User: The target is a co-chaperone DjlA N-terminal domain-containing protein from Gammaproteobacteria.

Target sequence: MLKSVRRFFDQNIKSVSGERHGELPERALQLATASLLVEVSRADFHINAEEREAVVNAVEHMFSLSHQETREIVELAESEIDDATSLYEFTRLVNDHFDYEQKLKIVELLWRVCYADLDKDKYEEHLIRKISDLIYVTHSDFVRMRHRVETQ

Starting minibinder sequence: GLSPREQVIENFRRMARAVEEIREEGLYEEAEFLFALAALFYEIYLSKRRRGASEERLARVTRAQADIVEEEAEEFRREARAAQ

In silico complex, binder last:
């Protein structure tokens, strides 16, 4: 999990234990978004000048920022990139922030991506099962969400 | 048109845009959910890339991911309007 993503969750919405909806700090969302786009752009562990400029332009347009503000956010995101994103760190944050109904929705949507991929294989089902186990969705509900997607 | 790699980047931009728009509409918990979903979709993308999926397949998968995030964002908007 990128540090910026963890910071975003840490700064934001209280647990389901009864607090009001928190406000997402605009800077935290900008940083989390830039971090995600930088991660995608570094698919081969290198980001070339064209890819970096594409990320800068995307963030600039999305948030209506000045070019200088955008460069600063992207540079901060680049300095916070972790070379490895841990599935375990991310599923822990899901457990801390979402209730069971929201977790069921996540599993349903994971199945929807799986079925949209014409090359579906046993490794995809295994990954969805692993995520479901880590966020404490029961096996019966995992199967039920799969069936729901198959029939819709 | 966009190359497959450019398509992947654009698809994650679509997801990020959907999150920002929902946040600007005051649906803060919904924005957090959509961002968490996009982050999970990134992990799936990364897993497929590590296993050698072609760039064309990665573009197709991430397009489906972005379509889903945008659909969920619209569902949140509809639910918010119905509650008015």
């Amino acid at each position: 999990m990128l540090k910026s993503v963890r910071r975003f969750f840490d700064q934001n919405i209280k647990s389901v234990s009864g607090e009001r909806h928190g406000e997402l700090p605009e800077r935290a969302l900008q940083l989390a978004t830039a971090s995600l786009l930088v991660e995608v752009s570094r698919a081969d562990f290198h980001i070339n000048a064209e890819e970096r400029e594409a990320v800068v332009n995307a963030v600039e347009h999305m948030f209506s920022l000045s070019h200088q503000e955008t460069r600063e956010i992207v540079e901060l995101a680049e300095s916070e990139i972790d070379d490895a994103t841990s599935l375990y760190e991310f599923t822990r944050l899901v457990n801390d922030h979402f209730d069971y109904e929201q977790k069921l929705k996540i599993v349903e949507l994971l199945w929807r991506v799986c079925y949209a991929d014409l090359d579906k294989d046993k490794y995809e089902e295994h990954l969805i099962r692993k995520i479901s186990d880590l966020i404490y969705v029961t096996h019966s509900d995992f199967v039920r969400m799969r069936h729901r997607v198959e029939t819709q | 048109g966009l190359s497959p790699r450019e398509q992947v980047i654009e698809n994650f931009r679509r997801m990020a845009r959907a999150v920002e728009e929902i946040r600007e509409e005051g649906l803060y918990e919904e924005a957090e959910f959509l961002f968490a979903l996009a982050a999970l979709f990134y992990e799936i993308y990364l897993s497929k890339r590590r296993r050698g999926a072609s760039e064309e397949r990665l573009a197709r998968v991430t397009r489906a991911q972005a379509d889903i995030v945008e659909e969920e964002a619209e569902e949140f908007r509809r639910e918010a309007r119905a509650a008015q």

Model: Every structure and binding outcome here is a prediction from a modeled interface, not a measurement.

User: What does F33R + A36E do to the binder?

Model: In helix 2, F33 rests against target F98, Q102, K105 and I106, and A36 against target F9 and F98. The pair is predicted to destabilize the complex severely. No reliable binding arrangement emerges. Burying charges beside aromatic rings is probably costly, though either mutation could be responsible.

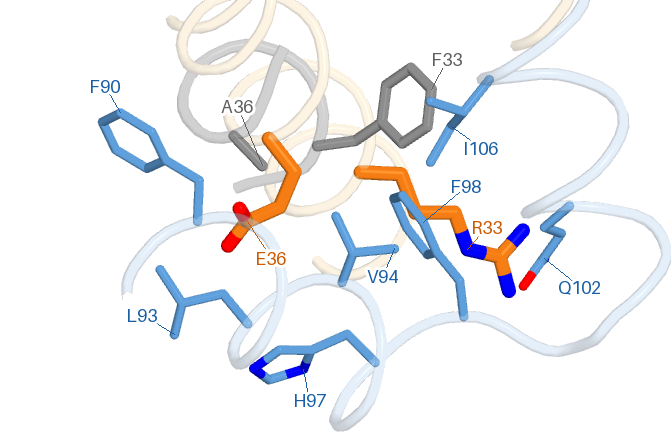
Binder F33R + A36E near target F90, F98 and I106, with old side chains gray, new ones orange and target residues blue. Each close-up shows one of several predicted models, with close polar atoms joined by dashes; the text goes by what most predictions agree on, which may be fewer bonds.

User: What about F33I + R51K?

Model: F33 occupies that same patch, while R51, further along helix 2, pairs with target D121 and lies against target Y123. Predicted affinity is far lower, and the binder cannot be placed with confidence. Isoleucine may not fill the ring's space, but the lysine's effect is not separated.

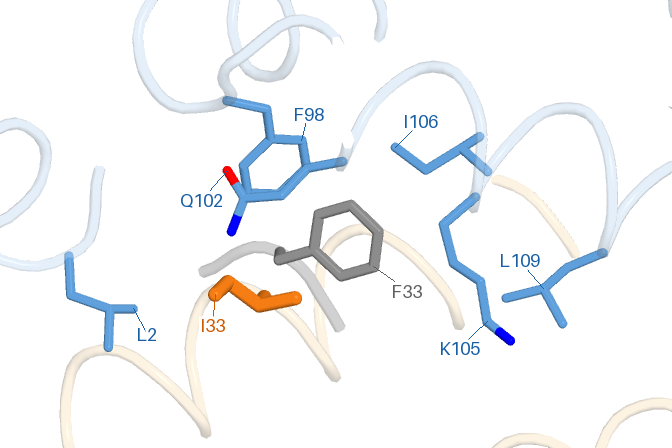
Binder F33I beside target F98, Q102, K105 and I106.

User: And E29Q alone?

Model: E29, early in helix 2, touches target I13. The mutation is expected to help, and this variant becomes the parent sequence. Q29 has no lasting partner, while binder Y42 gains target M1, binder E43 hydrogen-bonds to target S86, and binder R51 loses its salt bridge. Removing the charge may let the helix settle differently; local contacts do not explain the gain.

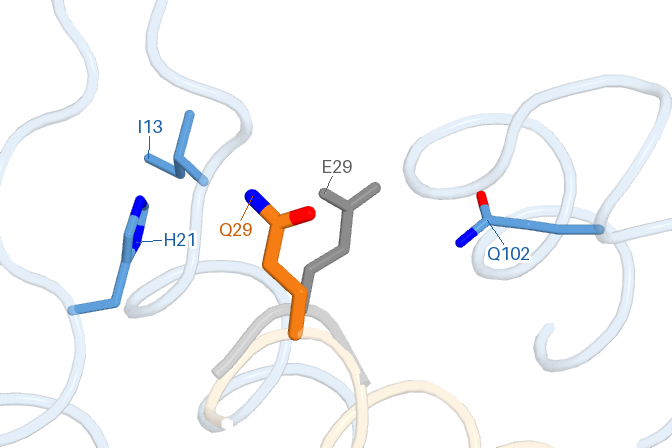
Binder E29Q with target I13, H21 and Q102.

User: How does R23E fare on that parent?

Model: R23 in helix 1 forms a salt bridge with target E26 and touches target L29. Reversing its charge is expected to hurt greatly. E23 finds no stable partner, and binder E20 loses target F63. Repulsion from target E26 is a likely cause.

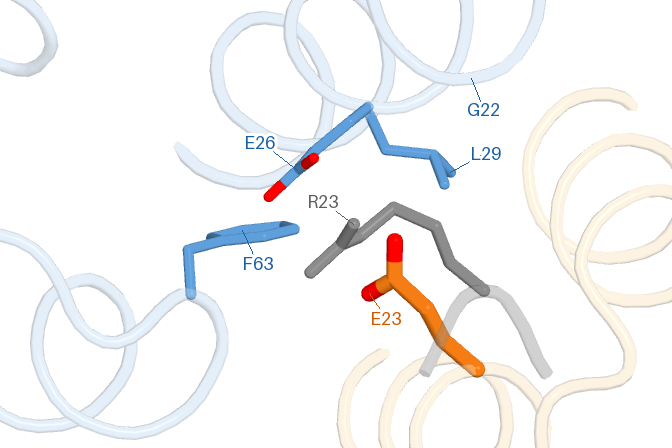
Binder R23E near target E26, L29 and F63.

User: What happens with F35W + R60K?

Model: F35 in helix 2 nestles among target V5, F8, L29 and A32, and R60 in helix 3 pairs with target D119. Predicted affinity is much lower. W35 shifts toward target F90 and L93 and hydrogen-bonds to the backbone of target A32, while K60 loses the salt bridge. An oversized ring, the missing charge pair or both may be responsible.

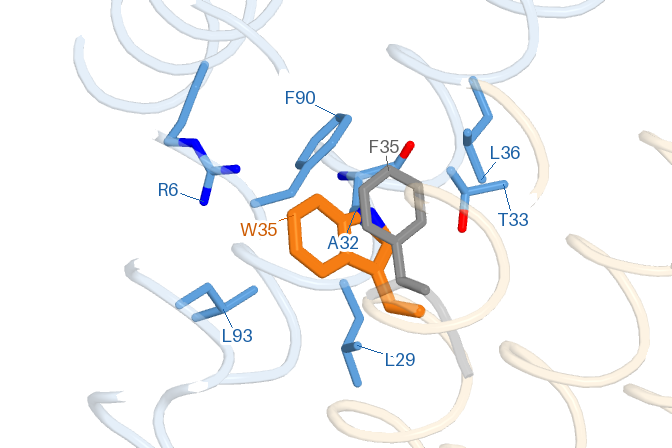
Binder F35W among target L29, A32, F90 and L93.

User: And Y42H + R57Y?

Model: Y42 in helix 2 contacts target M1, L36 and V40 and hydrogen-bonds to target E39. R57 in helix 3 bonds with target D117 and the backbone of target D119. The variant is predicted to destabilize the complex. H42 loses the hydrogen bond and target M1, and Y57 only grazes target D119 and E124, so lost polar bonds plausibly explain it.

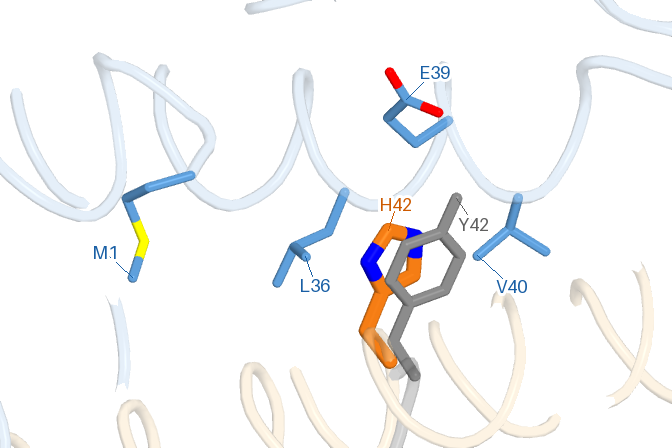
Binder Y42H beside target M1, L36, E39 and V40.

User: What does E24R + E72Q change?

Model: E24 in helix 1 has no regular partner, while E72 in helix 3 pairs with target K105 and touches target L109. Predicted affinity is about the same, so the parent stays. R24 hydrogen-bonds to the backbone of target M62, and Q72 keeps only target L109. The salt bridge may be dispensable, or the changes may cancel.

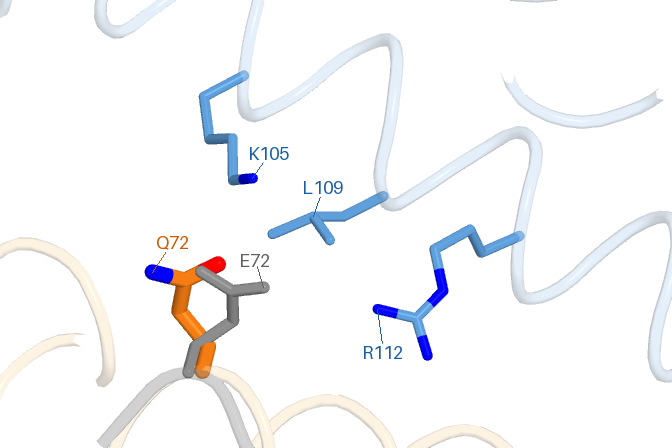
Binder E72Q near target K105, L109 and R112.

User: How about E32D + E71L?

Model: E32 in helix 2 lies against target F9, N12 and F98, and E71 in helix 3 pairs with target R112. This combination is expected to hurt badly. D32 turns to target I13 and R20, forming a salt bridge with the latter, and L71 holds no contact. The new bridge apparently cannot repay the lost aromatic packing and original charge pair.

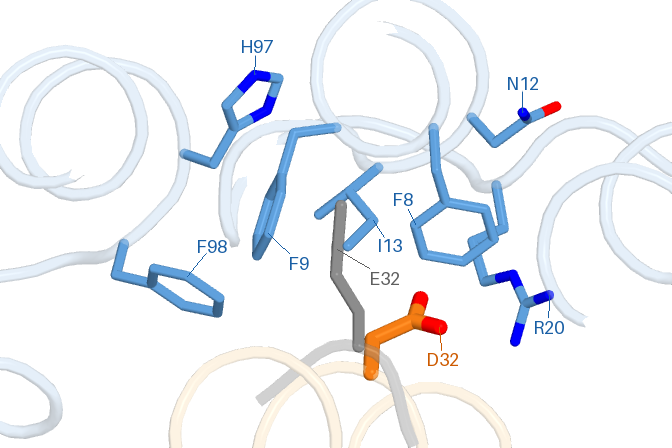
Binder E32D with target F9, I13, R20 and F98.

User: What about F33Q + E71I?

Model: Binder F33 sits in the patch around target F98 and I106, and binder E71 bridges to target R112. The variant is predicted to destabilize the complex strongly, leaving no trustworthy structure to inspect. Every variant replacing F33 fares poorly, which suggests the ring matters, although each carries a second mutation.

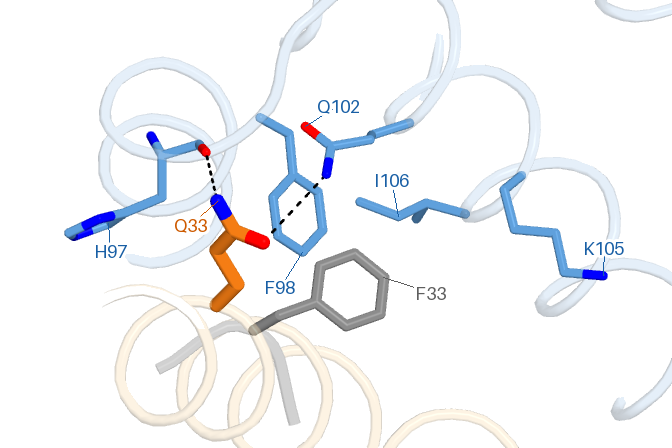
Binder F33Q beside target F98, Q102, K105 and I106.

User: And K48N + R51V?

Model: Late in helix 2, K48 forms salt bridges with target D117 and E124, and R51 leans on target Y123. Predicted affinity is higher, and both mutations enter the parent sequence. N48 hydrogen-bonds to target E124, and both new residues touch target Y123. Binder S47 gains target Y123 and L127, and binder I44 gains target I131, so shorter side chains may let the helix sit closer.

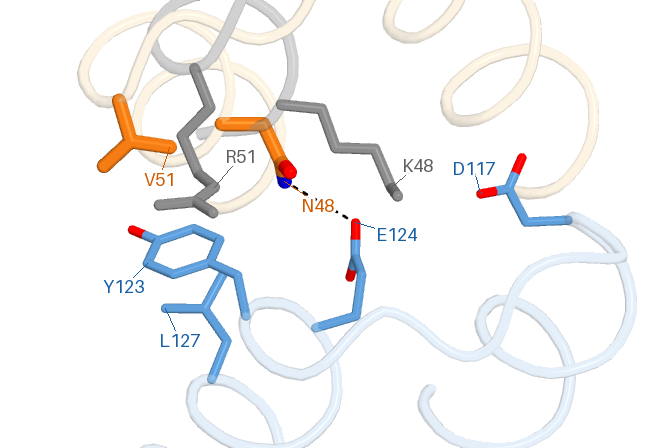
Binder K48N + R51V near target D117, Y123, E124 and L127.

User: What does E24R do by itself?

Model: Binder E24 still has no consistent contact from helix 1. The mutation is expected to make little difference and is not kept. R24 hydrogen-bonds to target S64 and the backbone of target M62, but such bonds may barely outweigh those to water.

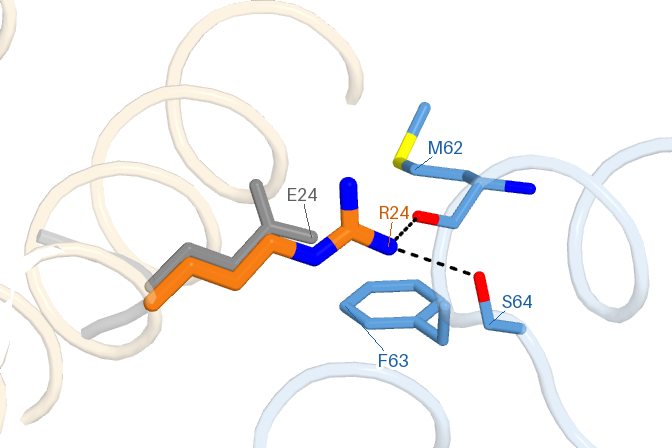
Binder E24R with target M62, F63 and S64.

User: And V51R?

Model: Binder V51 rests on target Y123. Restoring arginine is expected to hurt, so valine stays. R51 keeps that contact and adds a salt bridge to target D121, but binder S47 loses target L127 and binder N48 loses target Y123. In this parent, the neighboring packing seems worth more than the charge pair.

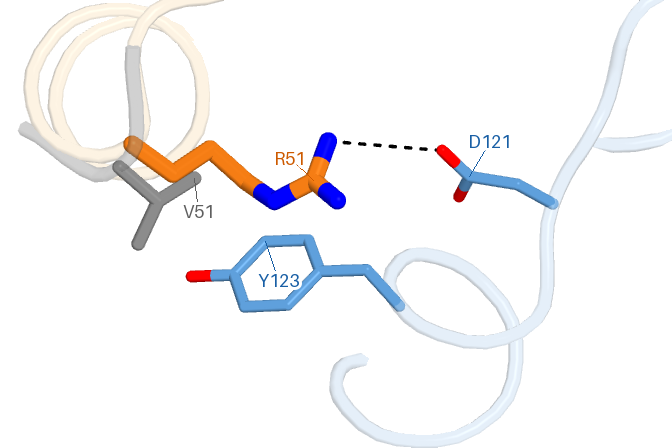
Binder V51R beside target D121 and Y123.

User: How does L40Y + Q65M compare?

Model: L40 in helix 2 touches target F90 and L110, and Q65 in helix 3 touches target V113. Predicted affinity is essentially unchanged, and neither is kept. Y40 reaches target F90, V94, I106 and I131 and hydrogen-bonds to target T91, while M65 retains target V113. Packing lost at binder F35, I44 and S47 may offset the gains.

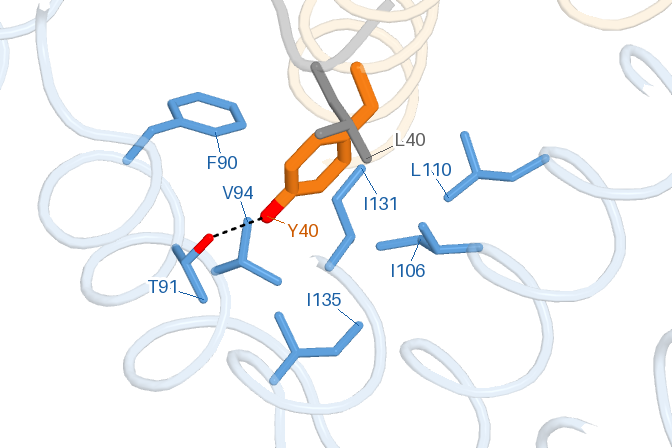
Binder L40Y among target F90, T91, V94, I106 and I131.

User: What about F35N + E72F?

Model: Binder F35 fills a largely nonpolar site of target V5, F8, L29, A32, T33 and L36, and binder E72 pairs with target K105. The variant is predicted to destabilize the complex greatly, and its placement is too uncertain to read contacts. Small, polar asparagine probably suits that site poorly, though E72F may contribute.

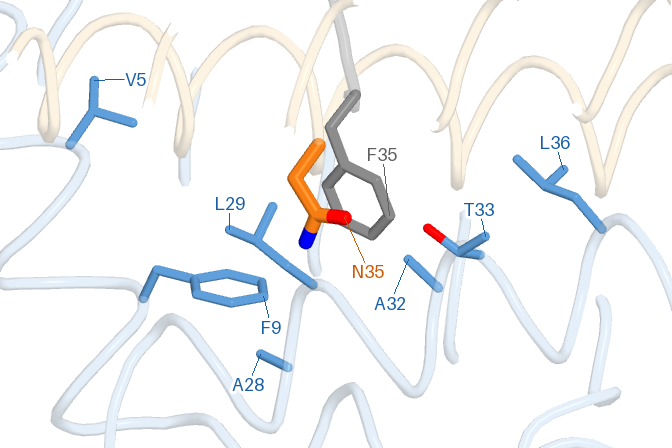
Binder F35N near target V5, L29, A32, T33 and L36.

User: What happens with E32L + V51R?

Model: In this parent, binder E32 touches target F8 and binder V51 touches target Y123. Together the mutations are predicted to stabilize the complex, and both join the parent sequence. L32 settles against target H97 and F98, and R51 again pairs with target D121. Since V51R alone is expected to hurt, leucine likely drives the gain by giving those rings a nonpolar neighbor.

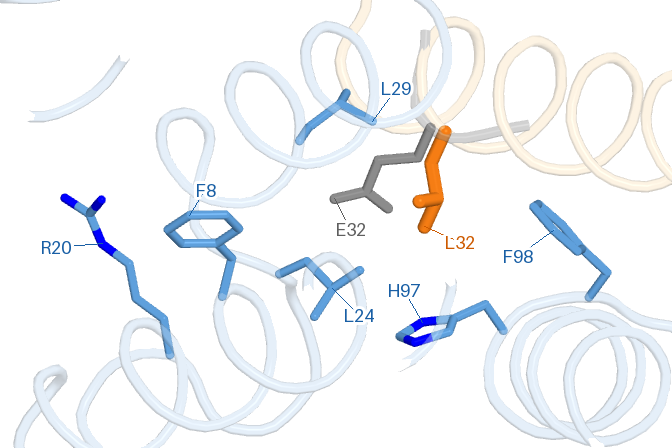
Binder E32L with target F8, H97 and F98.

User: And F35L?

Model: Binder F35 now contacts target F9, L29, A32, T33, L36 and L93. With leucine, predicted affinity is far lower. L35 picks up target V5 and F8 but loses target A32, L36 and L93. Hydrophobicity alone seems insufficient here; the site appears to favor phenylalanine's size and flat shape.

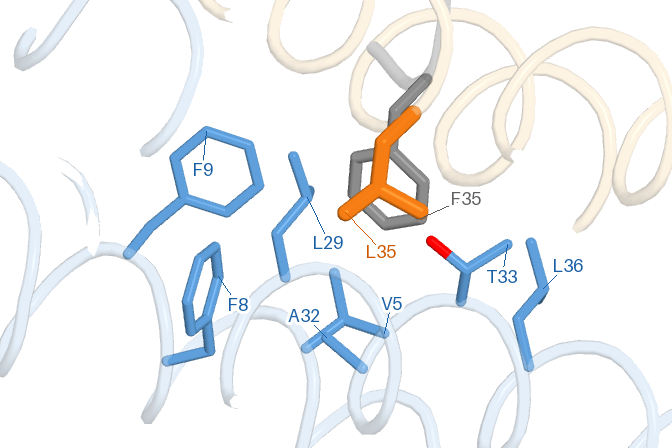
Binder F35L among target F9, L29, A32, T33 and L36.

User: How about I44L?

Model: I44 in helix 2 lies against target L127. The swap is expected neither to help nor to hurt, so isoleucine stays. L44 keeps that contact and adds target L110 and V113, suggesting that either aliphatic shape serves this nonpolar patch.

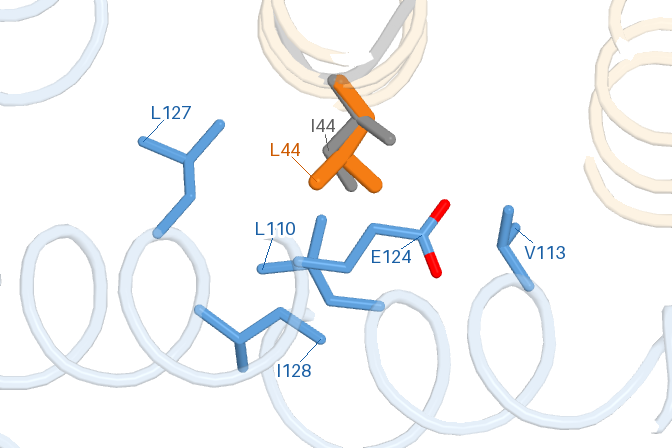
Binder I44L beside target L110, V113 and L127.

User: What does L32Q + E43F do?

Model: In helix 2, L32 touches target H97 and F98, while E43 hydrogen-bonds to target S86 and lies along target L87 and F90. Predicted affinity is lower. Q32 moves to target L29, and F43 retains only target L87. Lost ring packing and the missing hydrogen bond could both contribute.

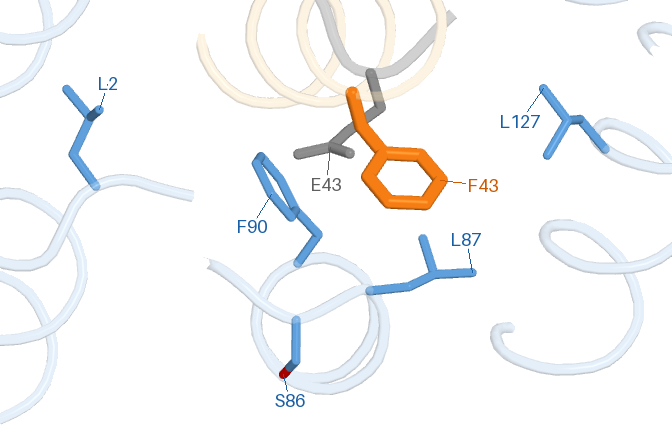
Binder E43F near target S86, L87 and F90.

User: And E72K?

Model: Binder E72 pairs with target K105 and touches target L109. Predicted affinity holds roughly steady, and the parent stays. K72 sits near the like charge of target K105, but these flexible side chains can perhaps avoid each other. The salt bridge appears to add little.

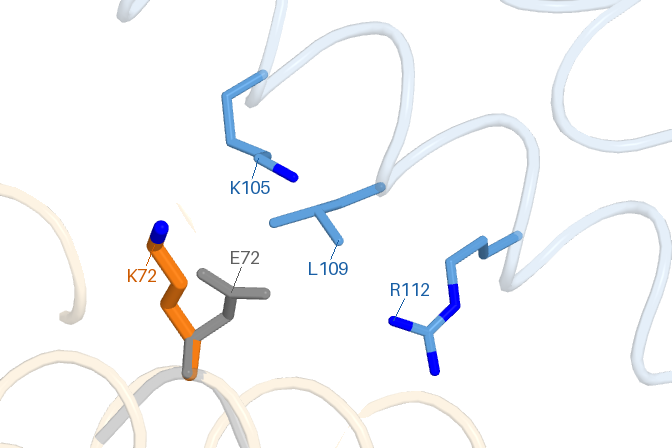
Binder E72K with target K105, L109 and R112.

User: Which design is best overall?

Model: It carries E29Q + E32L + K48N, with position 51 back at its starting arginine. Its modeled interface is confident, and its predicted affinity is far higher than the starting design's.

Final sequence: GLSPREQVIENFRRMARAVEEIREEGLYQEALFLFALAALFYEIYLSNRRRGASEERLARVTRAQADIVEEEAEEFRREARAAQ

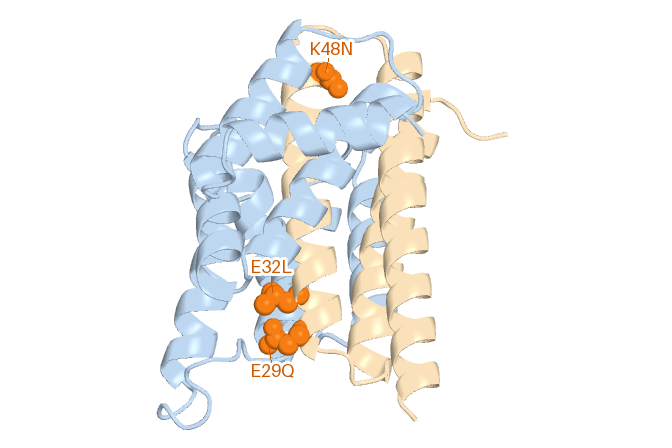
The whole final complex, with the target pale blue, the binder pale orange and side chains that differ from the start as orange spheres.

User: What does this target want from a binder?

Model: The predictions favor a nonpolar face on binder helix 2. Phenylalanine at 35 suits the site around target L29, A32 and L36, and leucine at 32 suits target H97 and F98. Phenylalanine at 33, against target F98 and I106, also looks important, though that evidence comes from paired mutations. Position 44 accepts isoleucine or leucine.

Around that face, the predictions favor binder R23 opposite target E26, neutral glutamine at 29, and asparagine at 48 near target E124, though K48N is never tested alone. Valine is preferred to arginine at 51 in the one direct comparison. Paired mutations tentatively support keeping binder Y42, E43, R57 and E71 for their polar bonds, while binder positions 24 and 72 tolerate charge reversal.

The predictions argue against an acid at binder position 23, replacing F33 or F35, and adding charge to the nonpolar face. They also caution that an extra hydrogen bond or salt bridge need not raise predicted affinity, especially when nearby packing is lost.